Interviewer: What is the target?

Designer: A putative acyltransferase domain protein from Gammaproteobacteria.

Interviewer: The target sequence is: MLTVKRLTDKDVVEIDNINHLYDTAFPEYEKRSYQGRQSILCHDDYYLYYFSDNGVYVGFVGSWKIDDFFYVEHLAVSPELRGQGYGQKVLKLFSEQVKNIILEIDPVIDEVSQKRLRFYQHCGFKQNEYKHTHPCYHPEYAPHHLEILSFPEQINHQAYLQFNEKLNNIVMHPDLL

The starting design, a 63-residue minibinder, is: MTMTKRERLKERVRRLAEESPEFRAAEAEILAGIDRYTEEQLEKALKGAESDNFLMDMMPFYR

Folding the sequences together gives this model.
Amino acid sequence: MLTVKRLTDKDVVEIDNINHLYDTAFPEYEKRSYQGRQSILCHDDYYLYYFSDNGVYVGFVGSWKIDDFFYVEHLAVSPELRGQGYGQKVLKLFSEQVKNIILEIDPVIDEVSQKRLRFYQHCGFKQNEYKHTHPCYHPEYAPHHLEILSFPEQINHQAYLQFNEKLNNIVMHPDLL
Amino acid sequence: MTMTKRERLKERVRRLAEESPEFRAAEAEILAGIDRYTEEQLEKALKGAESDNFLMDMMPFYR
Repeated sequence: MLTVKRLTDKDVVEIDNINHLYDTAFPEYEKRSYQGRQSILCHDDYYLYYFSDNGVYVGFVGSWKIDDFFYVEHLAVSPELRGQGYGQKVLKLFSEQVKNIILEIDPVIDEVSQKRLRFYQHCGFKQNEYKHTHPCYHPEYAPHHLEILSFPEQINHQAYLQFNEKLNNIVMHPDLL
Repeated sequence: MTMTKRERLKERVRRLAEESPEFRAAEAEILAGIDRYTEEQLEKALKGAESDNFLMDMMPFYR
């Protein structure tokens, strides 16, 4: 059975497993510094979820509560468990834990990015048509364009503007990078 | 001589890496993970390789 646990800074073994996966799974331009990762663990709005299947580590979701939404900043599956359908299962269980989700995907411009969009749509996510730019984690990288997906419904323009403001001012606050 | 299940799965990953820059960046880590798959895991992953979900199922991260 797939299970989920919200971690605190006391969950050192689980956090160590996440740190190993985080270090290898994400490209440098999408990662926080080590200091930034330590800082967000203590932030009231940061929710770090650890996923297990019958006691075996599966992966994690690093998320932020923003108004009525949970913003998924990072989601990854352990390399030993890829190819087993866990990405979809983790998103389904996560969507049962939280009621409303916002996440970002690469622009839908080719067959690969279309397959990515279809994956999320199969999970119940809706595409939104906002011109959206994610700020950079490091000053040597440029901000990049991403598409906004939301669950279970599209978000209206006011909700997007409030999300974008808090993405820039809370999630991507310079002291937390 | 037929390719092993492990070799077939790796070949599918390599072909996706040619089509996707973000997948290509993760290729080495994905291939190393496949080296540690059991026979049961290989069979399940190859069955999923026929679906649209294969790319997302093999990605180290979801964006």

Where does it sit?

Designer: Across a site that includes the target's loop from Arg82 to Gly85, a strand carrying Leu75, and a helix bearing Val112, Arg116 and Phe119. All structures and binding outcomes here are computed, and none has been measured.

Interviewer: The first round changes the binder's arginine 63 to leucine. Is that predicted to help, hurt or be neutral?

Designer: Neutral, so the parent, the best design so far, stays. At the binder's C-terminus, Arg63 forms salt bridges with the target's Glu30 and Glu104. Leucine instead lies against Val72, His74, Leu75, Leu103 and Tyr120. Hydrophobic contact may make up for the lost charge pairing.

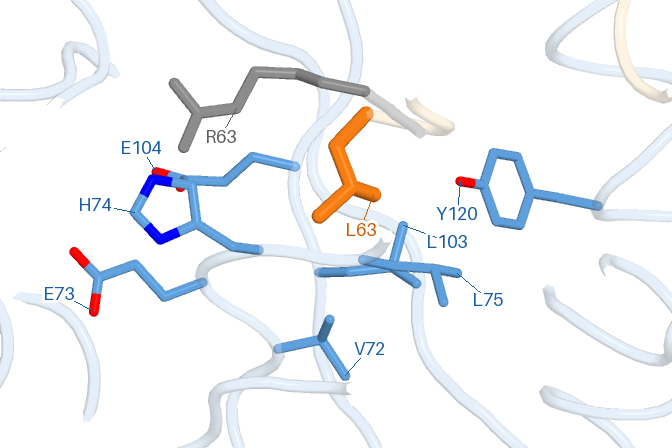
Arginine 63 to leucine near the target's Leu75, Leu103 and Glu104, with the old side chain gray, the new one orange and target residues blue. Only one of the repeated predictions is pictured each time, with dashes for its possible hydrogen bonds; a bond that most other predictions lack is treated as absent in the text.

Interviewer: Is predicted binding tighter or looser after phenylalanine 61 to tryptophan?

Designer: Neither, really. This loop residue rests on the target's Phe26 and Pro27. The larger ring keeps both and reaches Ala25, so there seems to be room for extra bulk but little reward.

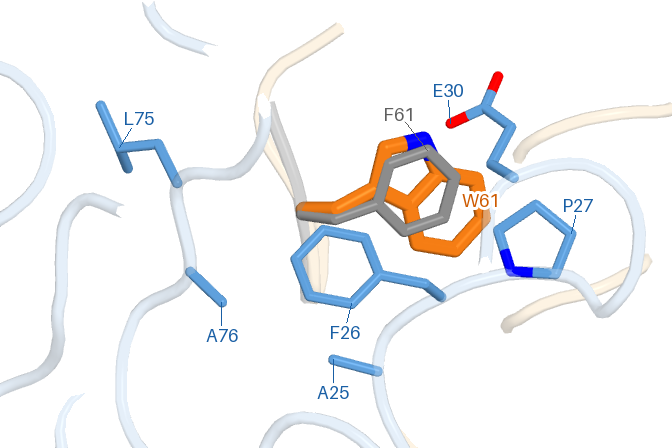
Phenylalanine 61 to tryptophan beside the target's Ala25, Phe26 and Pro27.

Interviewer: Does the tyrosine 62 to methionine variant show enhanced predicted affinity over the parent?

Designer: No, comparable. Tyr62, in the same loop, makes a backbone hydrogen bond with the target's Leu75 and nestles against Leu75, Val77, Gly87 and Phe119. Methionine keeps all but Val77 and adds a backbone hydrogen bond to Tyr120. A flexible hydrophobic chain can apparently stand in for the ring.

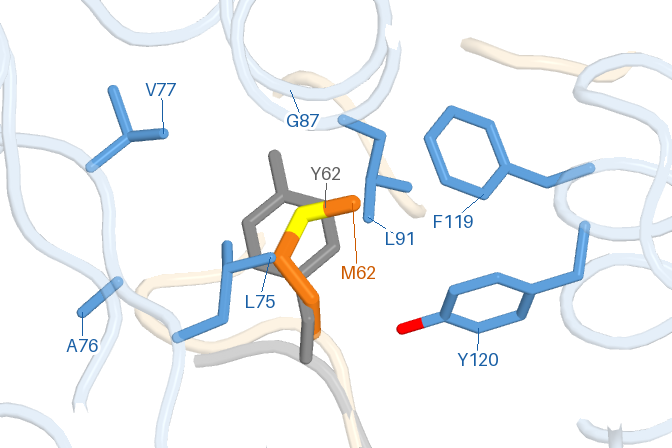
Tyrosine 62 to methionine among the target's Leu75, Val77, Gly87 and Phe119.

Interviewer: How do lysine 44 to leucine and aspartate 52 to glutamate together alter the modelled interaction?

Designer: They leave it essentially unaltered. In the third helix, leucine keeps lysine's contact with the target's Gln84 and removes a positive charge near Lys89. Glutamate, in a loop, preserves the salt bridge to Arg118. Any relief from repulsion may be offset elsewhere, since the binder's Arg36 loses its salt bridge to Glu80.

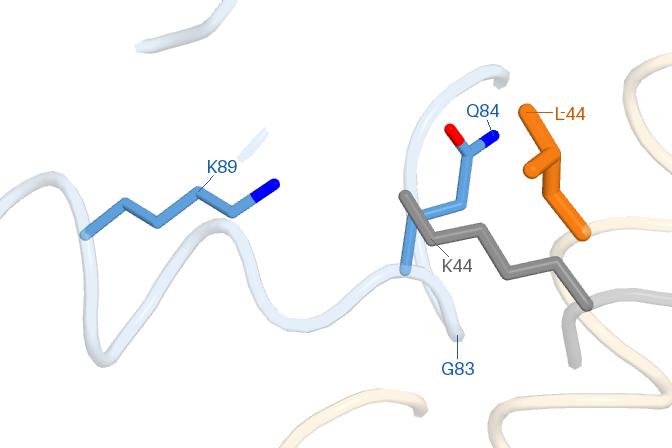
Lysine 44 to leucine near the target's Gln84 and Lys89.

Interviewer: How would you rate tyrosine 37 to methionine?

Designer: It is predicted to help, and this becomes the parent. In the loop after the second helix, tyrosine leans on the target's Glu80 and hydrogen-bonds to the backbone of Arg82. Methionine keeps only the Glu80 contact, while the binder's Gln41 gives up hydrogen bonds and settles against Glu80 too. Perhaps the slimmer side chain lets this corner fit better, though the contacts don't clearly explain the gain.

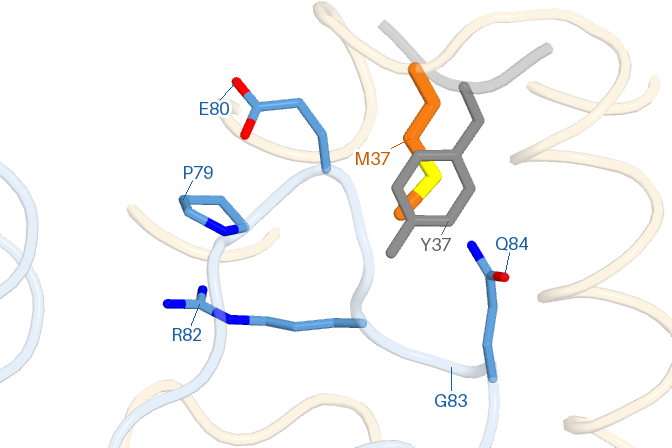
Tyrosine 37 to methionine by the target's Glu80 and Arg82.

Interviewer: Should we expect tighter or looser binding from phenylalanine 61 to methionine?

Designer: About the same, so Phe61 stays. Methionine still covers the target's Phe26 and Pro27, and also touches Glu30. Taken with the tryptophan result, that suggests this patch accepts sizeable nonpolar side chains, aromatic or not.

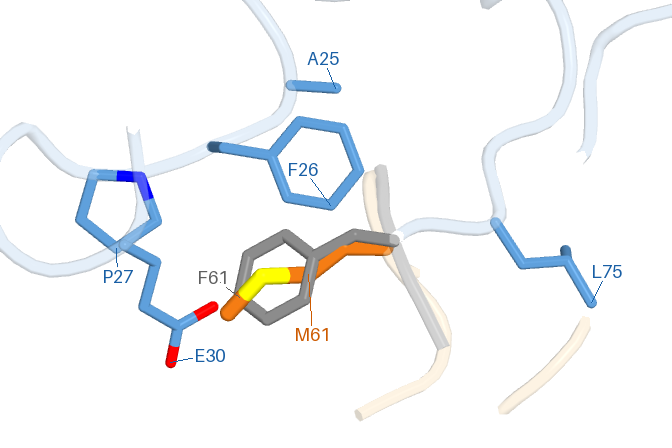
Phenylalanine 61 to methionine against the target's Phe26, Pro27 and Glu30.

Interviewer: Do arginine 12 to leucine and leucine 55 to proline together enhance predicted affinity?

Designer: Yes, and both carry forward. Position 12, in the first helix, has no persistent target contact either way. Position 55, early in the fourth helix, shifts from the target's Val112 to Lys115. The binder also gains contacts from Ser20 to Val112 and Met56 to Tyr120, and a salt bridge from Asp52 to Arg118. Proline restricts the backbone and might steady this stretch, but neither edit can be credited alone.

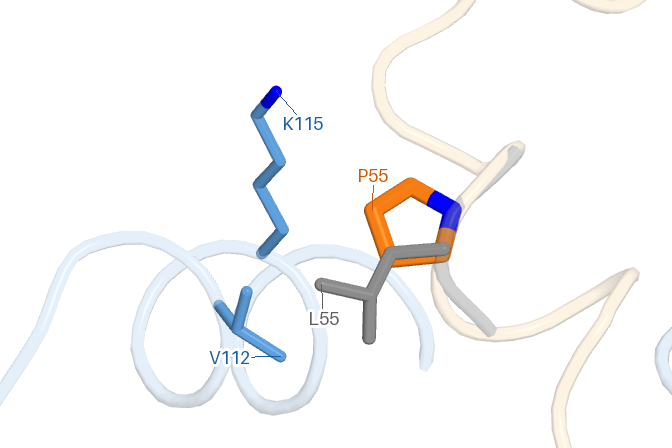
Leucine 55 to proline near the target's Val112 and Lys115.

Interviewer: What does asparagine 53 to glycine do to the computed interaction?

Designer: It diminishes it, and the edit is dropped. Asn53, in the fourth helix, lies against the target's Phe119, which glycine hardly reaches. The binder's Arg36, Met37 and Gln41 also stop packing against Glu80. Removing the side chain probably costs both surface contact and helix stability.

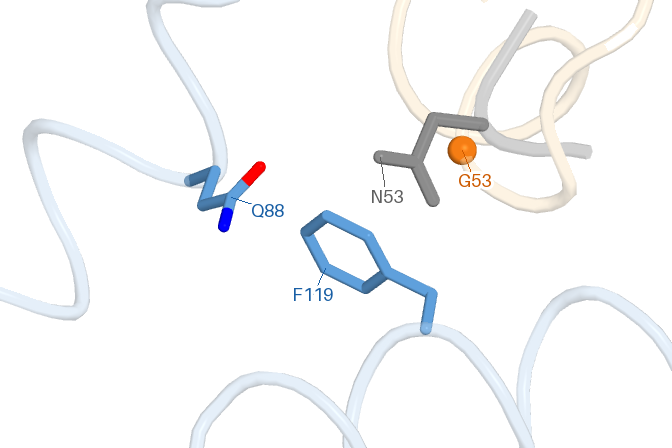
Asparagine 53 to glycine beside the target's Gln88 and Phe119.

Interviewer: Take serine 20 to leucine with proline 21 to arginine. Helpful, harmful or neutral in the predictions?

Designer: Harmful, so neither is kept. Leucine retains serine's contact with the target's Val112. Pro21 only grazes Asp110, whereas arginine hydrogen-bonds to the target's Tyr29. Those contacts don't explain the decline. Serine followed by proline often starts a helix well, so the pair may matter for shaping the binder's second helix.

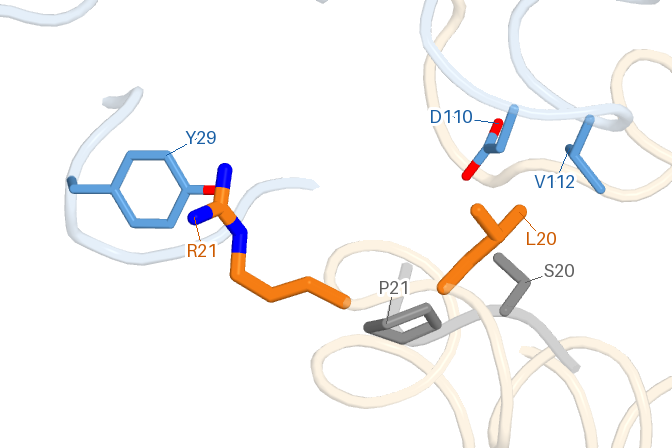
Serine 20 to leucine and proline 21 to arginine near the target's Tyr29, Asp110 and Val112.

Interviewer: Does phenylalanine 23 to glycine tighten or loosen predicted binding?

Designer: It loosens it greatly, and Phe23 stays. This second-helix residue only brushes the target's Val112. Glycine makes no lasting contact, and the binder's Ser20 loses Val112 too. Such a large loss from so light a contact suggests that the ring supports the binder's own fold, or that glycine weakens the helix.

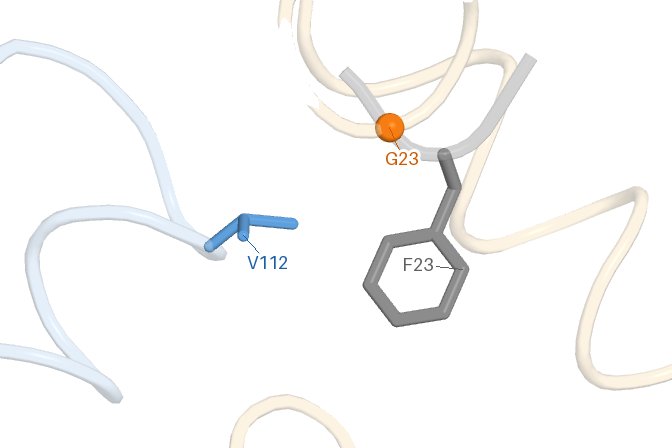
Phenylalanine 23 to glycine near the target's Val112.

Interviewer: Is affinity expected to improve with glutamine 41 to leucine plus methionine 58 to serine?

Designer: No, it is sharply diminished, and both are discarded. In the parent, Gln41 in the third helix meets the target's Glu80, and Met58 in the fourth lies along Arg82. The variant cannot be placed reliably on the target, so its contacts are unknown. Losing a polar group at one position or a long nonpolar chain at the other could be responsible.

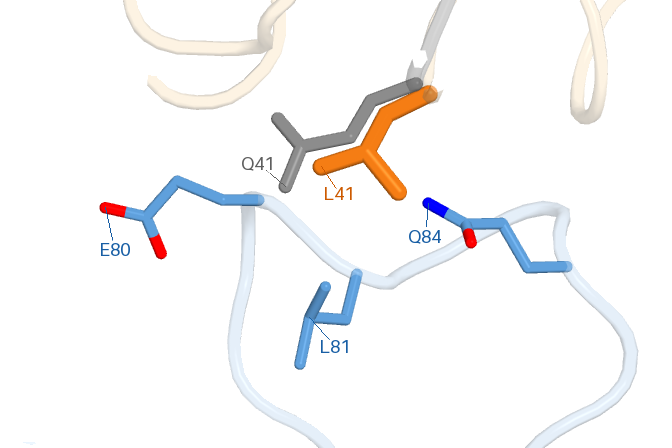
Glutamine 41 to leucine, with the variant laid onto the parent's pose, near the target's Glu80, Leu81 and Gln84.

Interviewer: How does aspartate 52 to glutamine alter the predicted interaction?

Designer: It makes little difference, so the parent stands. Aspartate touches the target's Lys115 and pairs with Arg118, while uncharged glutamine holds on to neither. That salt bridge seems dispensable, perhaps because water competes for both charges.

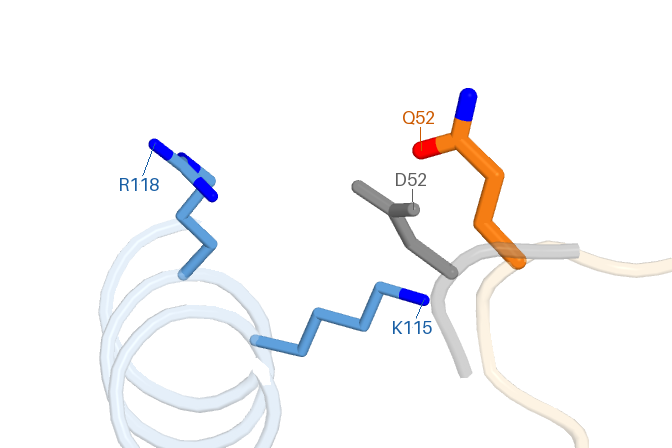
Aspartate 52 to glutamine near the target's Lys115 and Arg118.

Interviewer: What is the predicted verdict on arginine 36 to glutamine?

Designer: Neutral, and it isn't adopted. Arg36, at the end of the second helix, rests against the target's Glu80 and forms a salt bridge with it. Glutamine just skims Pro79 and Glu80. This charge pair also appears to contribute little.

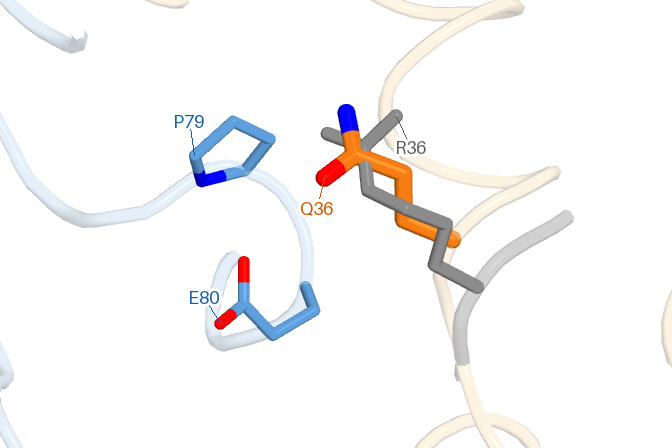
Arginine 36 to glutamine by the target's Pro79 and Glu80.

Interviewer: Is modelled binding tighter or looser with glutamate 29 to arginine and phenylalanine 61 to leucine?

Designer: Looser, so the parent stays. The binder's Glu29, in the second helix, touches the target's Thr24 and forms a salt bridge with Arg82. Arginine replaces these with a hydrogen bond to the backbone of Ala25. Leucine still covers Phe26 and Pro27. Since position 61 tolerates other replacements, I suspect the charge reversal, but leucine isn't tested alone.

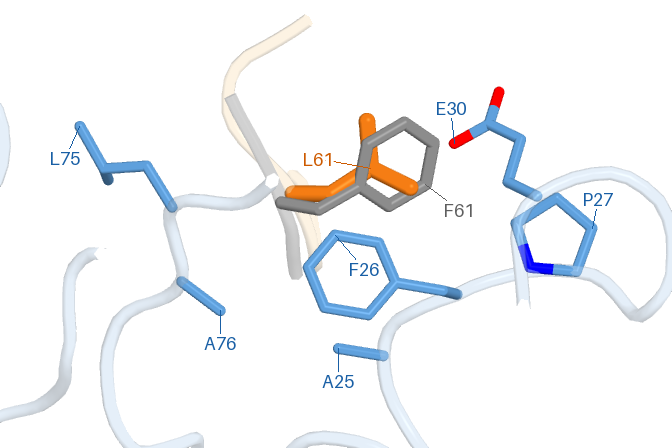
Phenylalanine 61 to leucine against the target's Phe26 and Pro27.

Interviewer: Does glutamate 22 to aspartate raise predicted affinity above the parent's?

Designer: No, it is comparable, and Glu22 stays. Both acids, in the second helix, form a salt bridge with the target's Arg116 while sitting near the similarly charged Asp106. Shortening the side chain seems to leave that balance of attraction and repulsion intact.

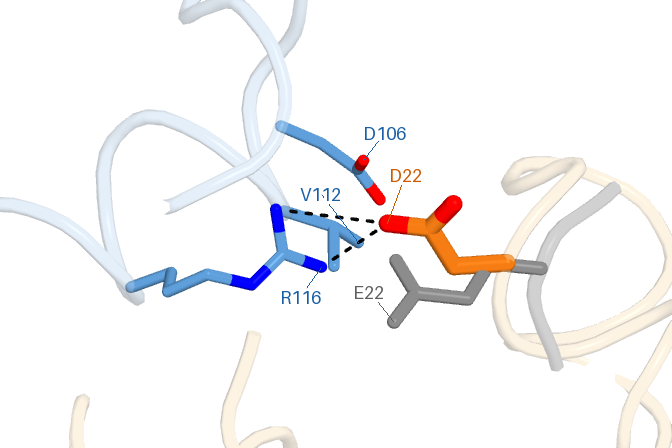
Glutamate 22 to aspartate near the target's Asp106 and Arg116.

Interviewer: How does methionine 56 to serine change the computed interaction?

Designer: It enhances it, giving a new parent. Met56, in the fourth helix, presses against the target's Arg116, Phe119 and Tyr120. Serine gives up Tyr120, keeps the others and adds a hydrogen bond to Arg116. The binder's Gln41 also gains contact with Leu81. A small hydroxyl-bearing side chain may suit the space beside that arginine better than a long nonpolar one.

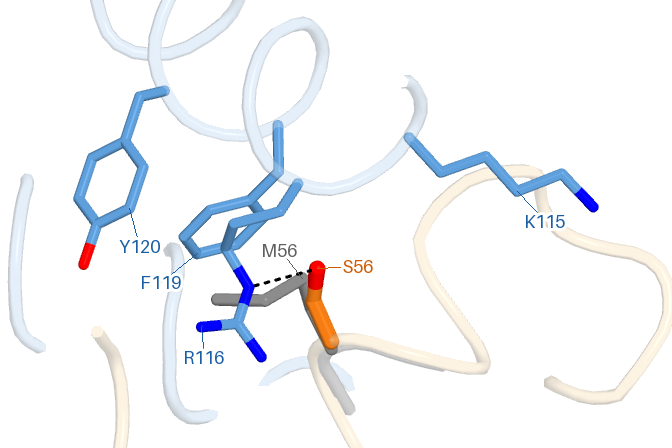
Methionine 56 to serine among the target's Arg116, Phe119 and Tyr120.

Interviewer: Are tyrosine 62 to alanine and arginine 63 to glutamate together predicted to help or hurt?

Designer: They hurt badly, and neither is kept. The parent's Tyr62 sits among the target's Leu75, Val77, Gly87 and Phe119, and its Arg63 pairs with Glu30 and Glu104. The variant has no dependable predicted placement. Alanine would remove the bulk that methionine preserves, and glutamate would bring a negative charge toward those acids, which leucine avoids. Either or both could explain the loss.

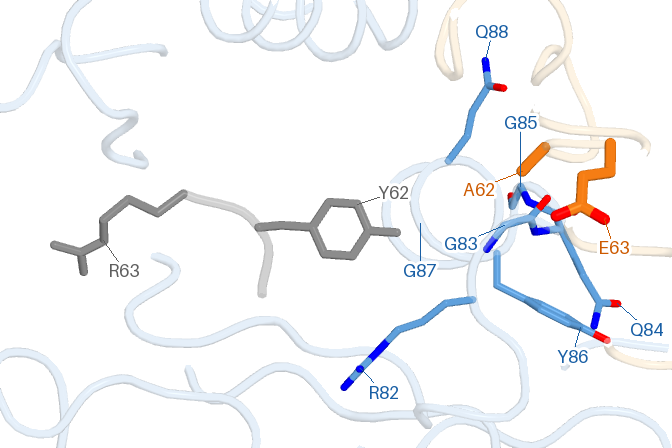
Tyrosine 62 to alanine and arginine 63 to glutamate, with the variant laid onto the parent's pose, shown with the target's Arg82 through Gln88.

Interviewer: Which design comes out best?

Designer: The one combining arginine 12 to leucine, tyrosine 37 to methionine, leucine 55 to proline and methionine 56 to serine. Its predicted binding is far better than the starting design's, and its interface is modelled with confidence.

Its sequence is: MTMTKRERLKELVRRLAEESPEFRAAEAEILAGIDRMTEEQLEKALKGAESDNFPSDMMPFYR

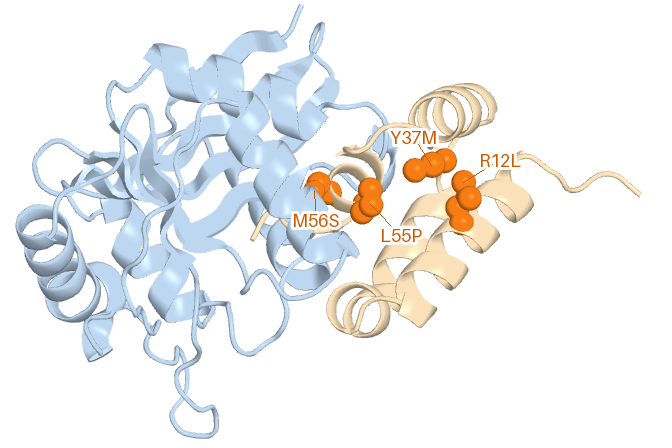
The final complex, with the target pale blue, the binder pale orange and side chains that differ from the start as orange spheres.

Interviewer: So what does this target want from a binder?

Designer: The predictions favor a C-terminal tail with large, mostly nonpolar side chains at 61, over the target's Phe26 and Pro27, and at 62, beside Leu75 and Phe119. Position 63 takes arginine or leucine. In the fourth helix, they favor serine at 56 against Arg116, asparagine over glycine at 53, and proline at 55 in company with leucine at 12. Asp57 hydrogen-bonds to the target's backbone at Gly83 and Gly85, though it is never varied. Near Glu80, methionine at 37 does better than tyrosine, while the salt bridges from 36 and 52 each look optional.

The predictions also favor keeping Phe23 and avoiding glycine there or at 53. With less certainty, because those edits come in pairs, they favor retaining Ser20 and Pro21, Gln41 and Met58, and Glu29 opposite the target's Arg82, and avoiding a small residue at 62 combined with an acid at 63.